# Design review of a nanobody against a VbhA domain protein

The target is an antitoxin VbhA domain-containing protein from Planctomycetia.

Target sequence: MATATTASALNRMLDPPSRSLSVEAARVIVALEIDAALQDRIEELADRCNEGMLTPEERAEYDGYVEGAEILSLLKLKARRLLGGRDVA

Starting nanobody, numbered sequentially rather than by an antibody scheme: QVQLVESGGGLVQAGGSLRLSCAASGRTSSIRQVGWFRQAPGKEREIVGAIRWKSGSTYYADSVRGRVTISRDYAQNTVYLQMNSLKPEDTAVYYCAAGPIFIPPGRLTEDTFDYWGQGTQVTVSS

A model of the two together, with the target as the first chain:
């Protein structure tokens, strides 16, 4: 299915709970990083994807990682907005 | 914590060339990709292109494809945007942005980057 539909749905689902974050929790979220070894694996799979060389198992793995990266990016964005624009607990 | 400083902007005549630099400092080991964006007066910020930090793989927006090149000097933590055949329409503030999370090129937006420079002005005269 279209990835844009998945990202839109995640944005809608995450928006209400993200508005409830404390400042302390938002700071932690903004600073989150994906483990370096995992990022290396994701980029390796991205290269294999560009070359048309993903196995079905690798494609499923890669798709999962991409969805996870989008979720984390959205959470970090929403946490940044809370820290930059709001003074609520 | 990553700090980005753009440089190299200025006034250039149409048809000319300009190279912008984006110097990164701080926790640069966390950078996974760098993007170049631009914002023309009265318009929304748009992506120009991006580069993966380790592999050097590049992506370019259709509006600039064939006229720009993004490269990096991994040892100096610097990314470059070489712009050729400049047009008055290329007049904008140019920003570099960096992030610790890899996002496939078709999904890159300004919201996917954590760190931003303050921008450098490029003005292309007729």
């Amino acid at each position: 299915m279209a990835t844009a539909t998945t990202a839109s749905a995640l944005n809608r689902m995450l928006d209400p709970p993200s508005r409830s974050l404390s400042v302390e929790a938002a700071r932690v979220i903004v600073a989150l990083e994906i483990d370096a070894a995992l990022q290396d694996r994701i980029e390796e799979l991205a290269d294999r994807c560009n070359e048309g060389m993903l196995t079905p198992e690798e494609r499923a793995e890669y798709d999962g990682y991409v969805e996870g990266a989008e979720i984390l990016s959205l959470l970090k964005l929403k946490a940044r907005r809370l820290l930059g624009g709001r003074d609520v607990a | 914590q990553v700090q980005l400083v753009e440089s190299g902007g200025g006034l250039v005549q149409a048809g000319g060339s300009l190279r912008l630099s984006c110097a990164a400092s701080g926790r640069t080991s966390s950078i996974r990709q760098v993007g170049w964006f631009r914002q023309a007066p009265g318009k929304e910020r748009e992506i120009v292109g991006a580069i993966r930090w380790k592999s050097g793989s590049t992506y370019y927006a259709d509006s600039v494809r064939g006229r720009v090149t993004i490269s990096r000097d991994y040892a100096q933590n610097t990314v470059y945007l070489q712009m050729n055949s400049l047009k008055p329409e290329d007049t904008a503030v140019y920003y570099c942005a960096a992030g610790p999370i890899f996002i496939p090129p078709g999904r890159l937006t300004e919201d996917t980057f954590d760190y931003w420079g303050q921008g450098t002005q490029v003005t292309v005269s007729s």

All structures and outcomes here are computed predictions, and none has been confirmed by experiment.

1. The first candidate carries R52Q in the binder's CDR2, and computed binding goes down. R52 forms salt bridges with target E43 and D47, and it also rests against E43 and hydrogen-bonds to its backbone. The shorter, neutral glutamine only grazes these two acids, which suggests that the lost pairing matters. The starting design remains the parent sequence.

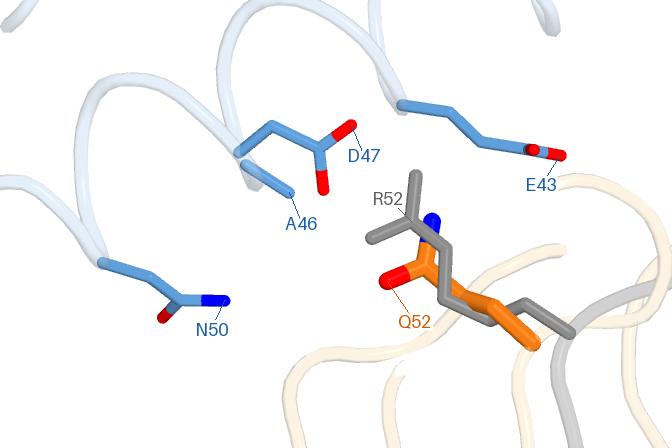
R52Q beside target E43 and D47, with the old side chain in gray, the new one in orange and target residues in blue. Only one of the repeated predictions is pictured each time, with dashes for its possible hydrogen bonds; the text goes by what most predictions agree on, which may be fewer bonds.

2. With D114E in CDR3, the modelled interface improves. Both acids form salt bridges with target K76 and R80, but glutamate also lies against R80. Its extra methylene probably lets it meet this basic patch more closely while keeping the charge. D114E is carried into the parent sequence.

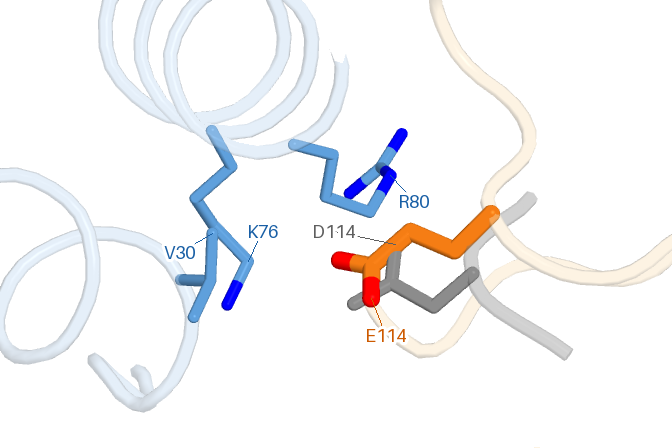
D114E with target V30, K76 and R80.

3. The CDR3 replacement D111Y lowers computed binding. D111 contacts target L77, and tyrosine extends that contact to N11 and L74. Elsewhere, binder P104 gains contact with target Y62, while binder R32 loses its hydrogen bond to the backbone of target A36. These mixed changes do not clearly explain the decline, and D111 is retained.

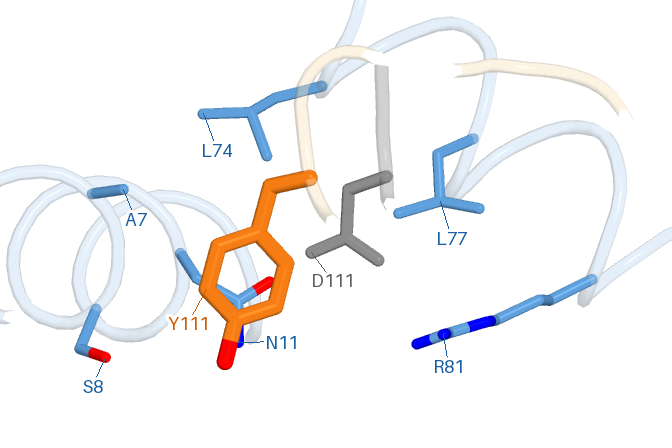
D111Y among target N11, L74 and L77.

4. I101A, also in CDR3, sends computed binding sharply down. I101 sits against a hydrophobic patch made of target I34, A69 and L72. The alanine candidate cannot be placed reliably on the target, so its contacts are unknown. A single methyl group is probably too small to cover the patch, and the parent sequence keeps isoleucine.

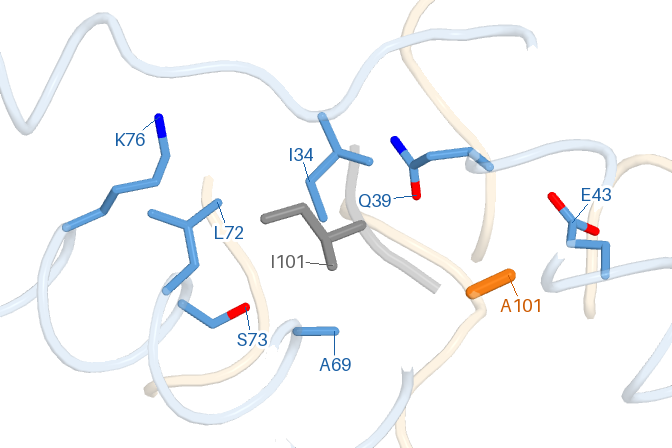
I101A laid onto the parent sequence's pose, near target I34, A69 and L72.

5. When CDR2 takes R52H, the modelled interface deteriorates severely. Arginine pairs with target E43 and D47 and hydrogen-bonds to the E43 backbone, whereas the histidine candidate has no dependable predicted placement. Histidine is shorter and mostly uncharged at neutral pH, which may leave it unable to span the two acids. The replacement is dropped.

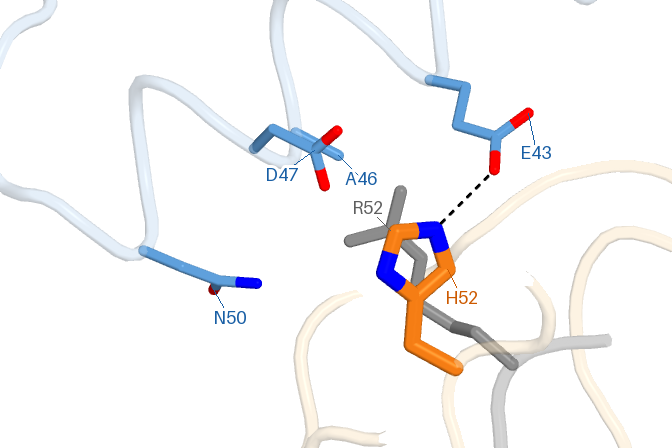
R52H with target E43, A46, D47 and N50.

6. Computed binding falls steeply with R52S. Serine makes a hydrogen bond to target E43, but the salt bridges to E43 and D47 are gone. Neither that bond nor a new contact between binder P104 and target Y62 appears to make up for arginine's interactions, so R52 stays.

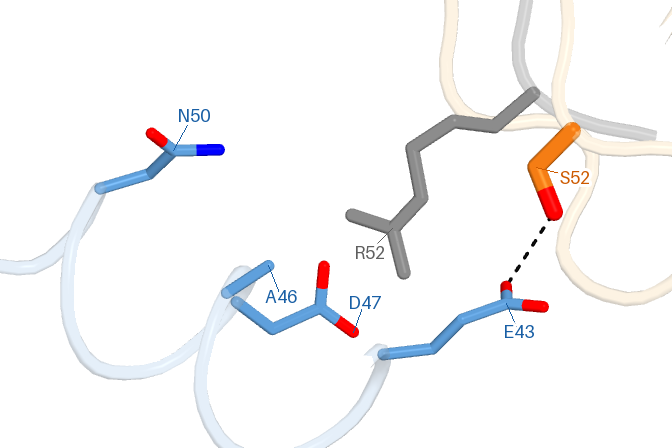
R52S next to target E43 and D47.

7. The candidate with R107Y in CDR3 shows a large drop in computed binding. R107 lies against target T3, V66 and E70 and forms a salt bridge with E70. Tyrosine keeps T3 and V66 but loses E70 altogether, while binder P104 again picks up target Y62. The missing charge pair is the likeliest cause, and the parent sequence is unchanged.

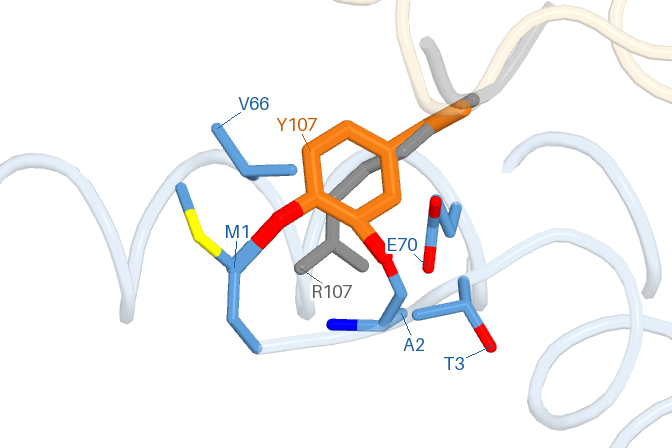
R107Y with target T3, V66 and E70.

8. F102K in CDR3 makes the modelled interface much worse. The phenyl ring rests on target I42, E43 and A46, and the residue's backbone hydrogen-bonds to target Q39. The lysine candidate yields no trustworthy arrangement of the complex. Although E43 offers an opposite charge, this part of the helix seems to prefer a broad nonpolar side chain, and F102 is kept.

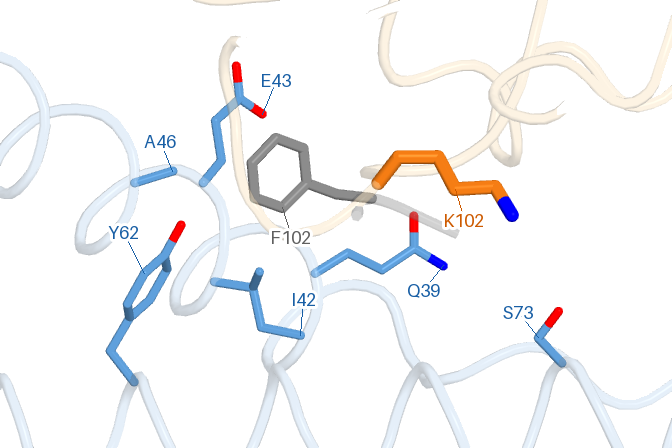
F102K near target Q39, I42, E43 and A46.

9. Computed binding goes up with I103L in CDR3. Isoleucine and leucine both contact target A69 and E70, so the contacts do not explain the gain. Moving the branch one carbon farther from the backbone may let the same hydrophobic bulk fit the helix better. I103L joins D114E in the parent sequence.

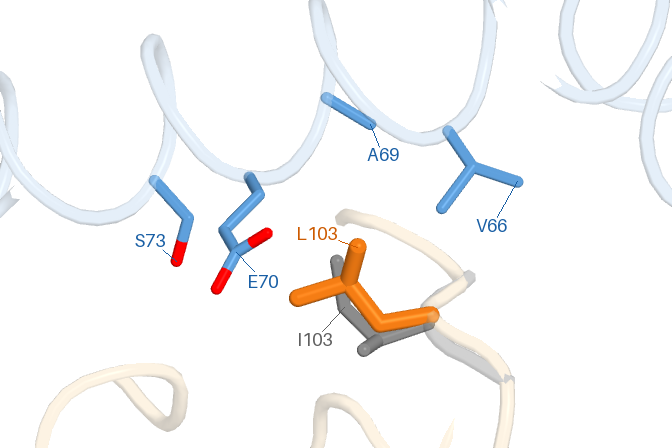
I103L with target V66, A69, E70 and S73.

10. R32T in CDR1 causes a marked deterioration of the modelled interface. R32 forms salt bridges with target D40 and E43, hydrogen-bonds to the A36 backbone and leans on Q39. Threonine keeps only the Q39 contact. Binder R52 also loses its salt bridge to E43, and binder P100 and F102 lose their backbone hydrogen bonds to Q39. R32 may therefore help seat the other loops, and it is retained.

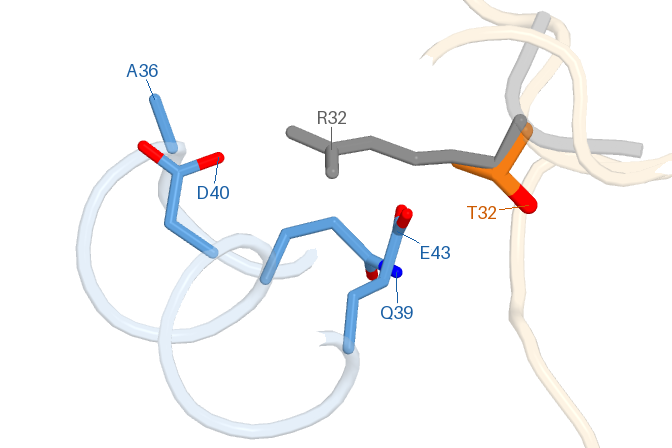
R32T facing target A36, Q39, D40 and E43.

11. After G106T in CDR3, computed binding is essentially unchanged. Glycine only brushes target T3, whereas the threonine residue makes a backbone hydrogen bond to it. Meanwhile, binder R52 no longer packs closely against target E43. The changes may offset each other, or a bond so near the target's N-terminus may be worth little. The replacement is not carried forward.

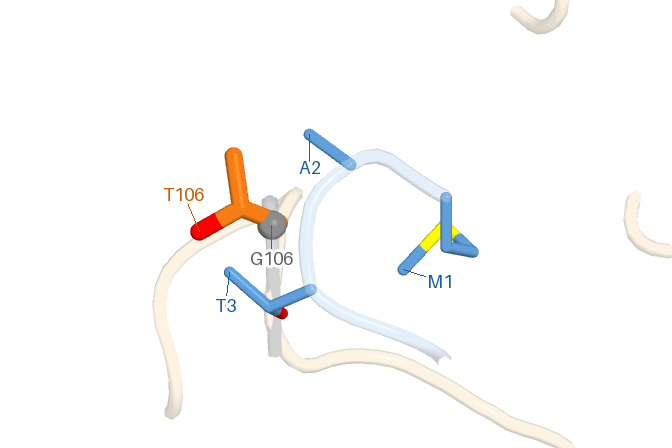
G106T beside target M1, A2 and T3.

12. The modelled interface deteriorates greatly with P104V in CDR3. Proline sits against target V66, and the valine candidate's position is too uncertain for its contacts to be read. Since valine is also small and nonpolar, the loss may reflect proline's ring shape or its restraint of the loop backbone. P104 stays.

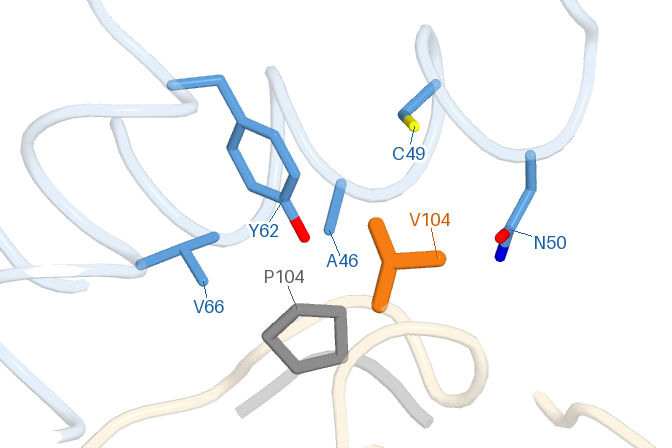
P104V with target N50, Y62 and V66.

13. E114L in CDR3 leaves computed binding about level. Leucine gives up the salt bridges to target K76 and R80, but it lies against both residues and makes a backbone hydrogen bond to R80. Binder F102 gains a backbone hydrogen bond to target Y65, and binder D111 and Y115 gain contacts with target L74 and R80, respectively. Together these appear to compensate for the lost charge. The parent sequence keeps E114.

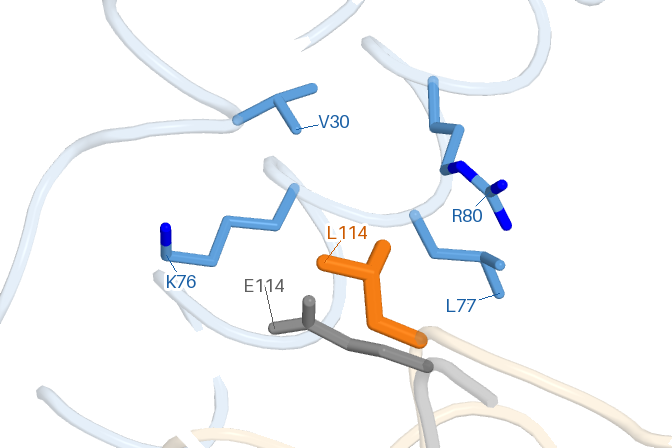
E114L near target K76, L77 and R80.

14. With R52K in CDR2, computed binding goes far down. Lysine keeps the salt bridge to target D47 and the hydrogen bond to the E43 backbone, but loses the salt bridge and packing with E43. Binder F102 also loses its backbone hydrogen bond to target Q39. Positive charge alone seems insufficient, perhaps because engaging both acids takes arginine's broad guanidinium group. The candidate is set aside.

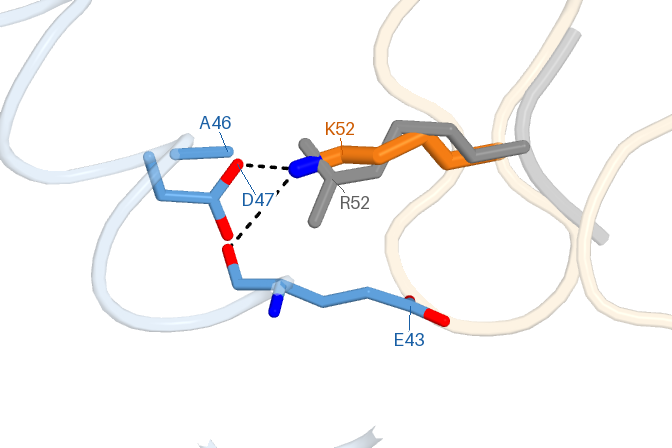
R52K with target E43, A46 and D47.

15. The CDR3 replacement G99I improves the modelled interface. Glycine has no consistent target contact, and isoleucine only skims target S73. The new contacts arise elsewhere: binder F102 meets target Y62, binder D111 hydrogen-bonds to target N11, and binder T112 settles against S73. The benefit is probably indirect, with a less flexible residue shaping the loop. The parent sequence now carries G99I, I103L and D114E.

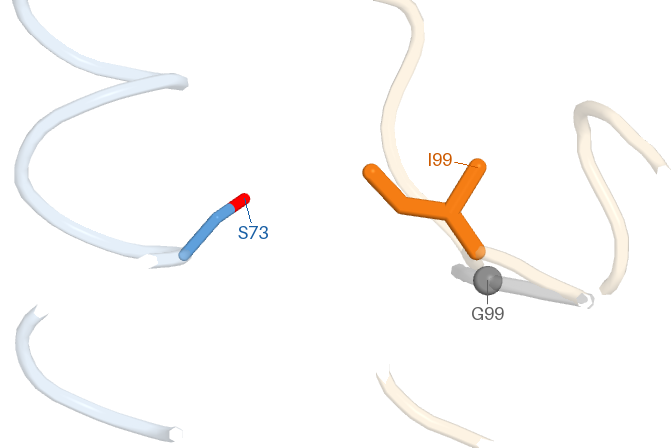
G99I beside target S73.

16. On this updated parent sequence, R52Q brings computed binding down. Arginine contacts target E43 and pairs with both E43 and D47, while glutamine makes no lasting contact. The preference for arginine thus survives the CDR3 changes, and R52 is kept. The contacts do not explain why glutamine costs less than histidine, serine or lysine.

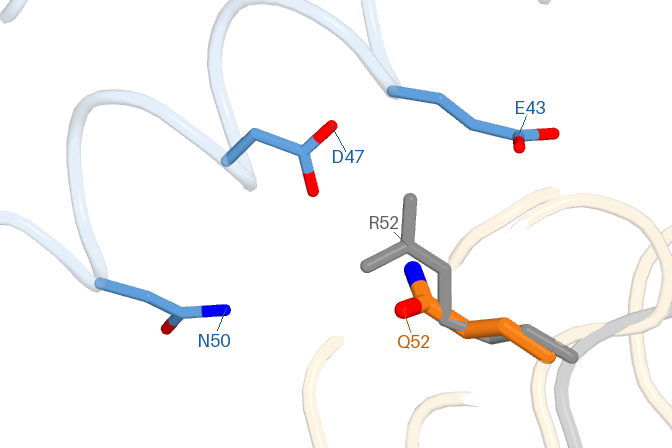
R52Q with target E43, D47 and N50.

17. E114D restores the starting residue in CDR3, and computed binding drops heavily. In this parent sequence, glutamate forms a salt bridge with target K76 and rests on R80, whereas aspartate has only a salt bridge to R80. Binder R107 also loses its salt bridge to target E67, binder D111 its hydrogen bond to target N11, and binder T112 its contact with target L74. Given leucine's earlier result, packing at this position may matter more than charge. E114 remains.

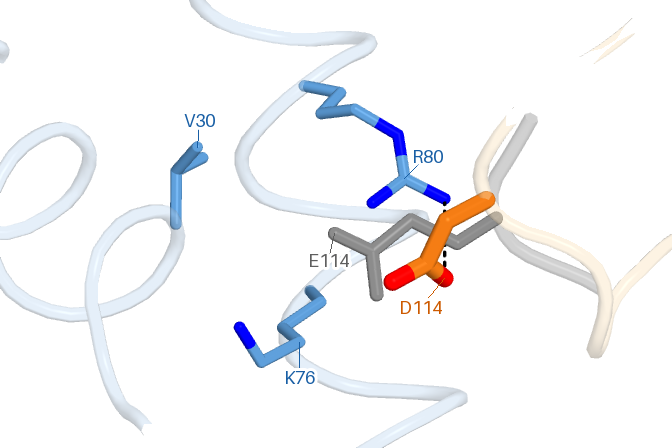
E114D near target V30, K76 and R80.

18. A candidate carrying P104K in CDR3 has a far poorer modelled interface. Lysine still contacts target V66, but the surrounding loop changes partners. Binder I101 gains target Q39 and loses L72, binder L103 loses target E70, and binder R107 loses target V66. Together with the valine result, this suggests that proline holds the loop in a shape its neighbors depend on. The replacement is discarded.

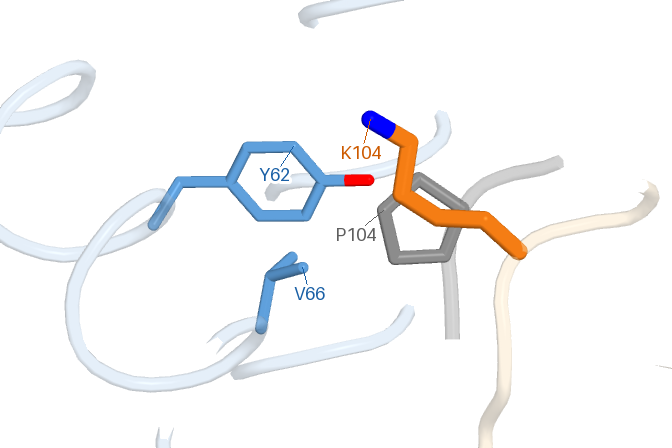
P104K with target Y62 and V66.

19. Computed binding declines with R32Y in CDR1. Tyrosine keeps the contact with target Q39 but loses the salt bridges to D40 and E43 and the hydrogen bond to the A36 backbone. Binder I101 and T112 also lose contact with target L72 and L74, respectively. As with threonine, touching Q39 seems not to replace arginine's polar interactions, and R32 stays.

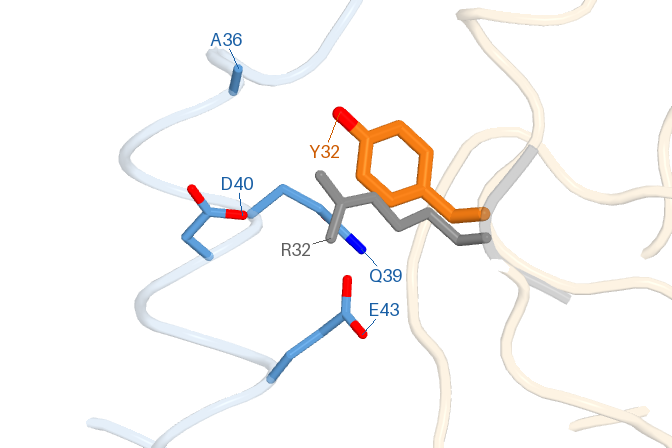
R32Y beside target A36, Q39, D40 and E43.

The best design overall combines G99I, I103L and D114E, all in CDR3. Its computed binding is far above that of the starting nanobody, and its interface is predicted with confidence.

Final sequence: QVQLVESGGGLVQAGGSLRLSCAASGRTSSIRQVGWFRQAPGKEREIVGAIRWKSGSTYYADSVRGRVTISRDYAQNTVYLQMNSLKPEDTAVYYCAAIPIFLPPGRLTEDTFEYWGQGTQVTVSS

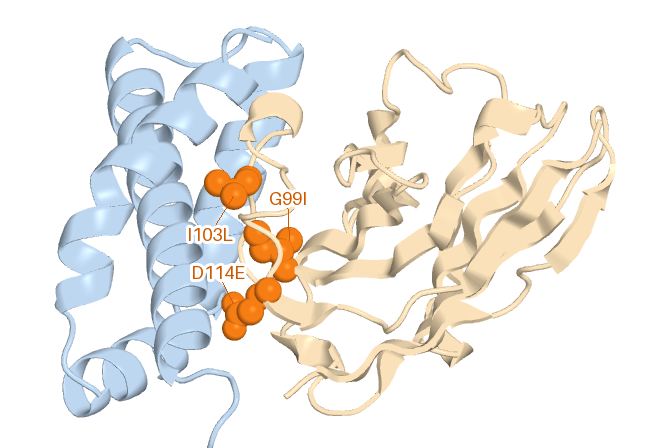
The whole final complex, with the target in pale blue, the binder in pale orange and the side chains changed by G99I, I103L and D114E as orange spheres.

Against this target, the predictions favor arginines facing the acidic helices: binder R32 at target D40 and E43, binder R52 at target E43 and D47, and binder R107 at target E67 and E70. Every replacement tried at these positions lowers computed binding, even lysine at 52. Binder R27 and K54 add salt bridges to target E33 and D40, respectively, though their importance is untested.

They also favor a nonpolar, probably well-restrained stretch of CDR3. Binder I101 covers target I34, A69 and L72, and binder F102 lays its ring against target I42, E43, A46 and Y62. Leucine is preferred to isoleucine at binder position 103, proline to valine or lysine at 104, and isoleucine to glycine at 99. At binder position 114, glutamate and leucine, which both pack against target R80, perform similarly, while aspartate falls short of glutamate.

The modelled results argue against shrinking I101, putting lysine in place of F102, or giving up P104 or the three tested arginines. They also caution against choosing a replacement for its added contacts alone: tyrosine at binder position 111 touches more of the target yet lowers computed binding, and a new hydrogen bond at 106 leaves it about the same.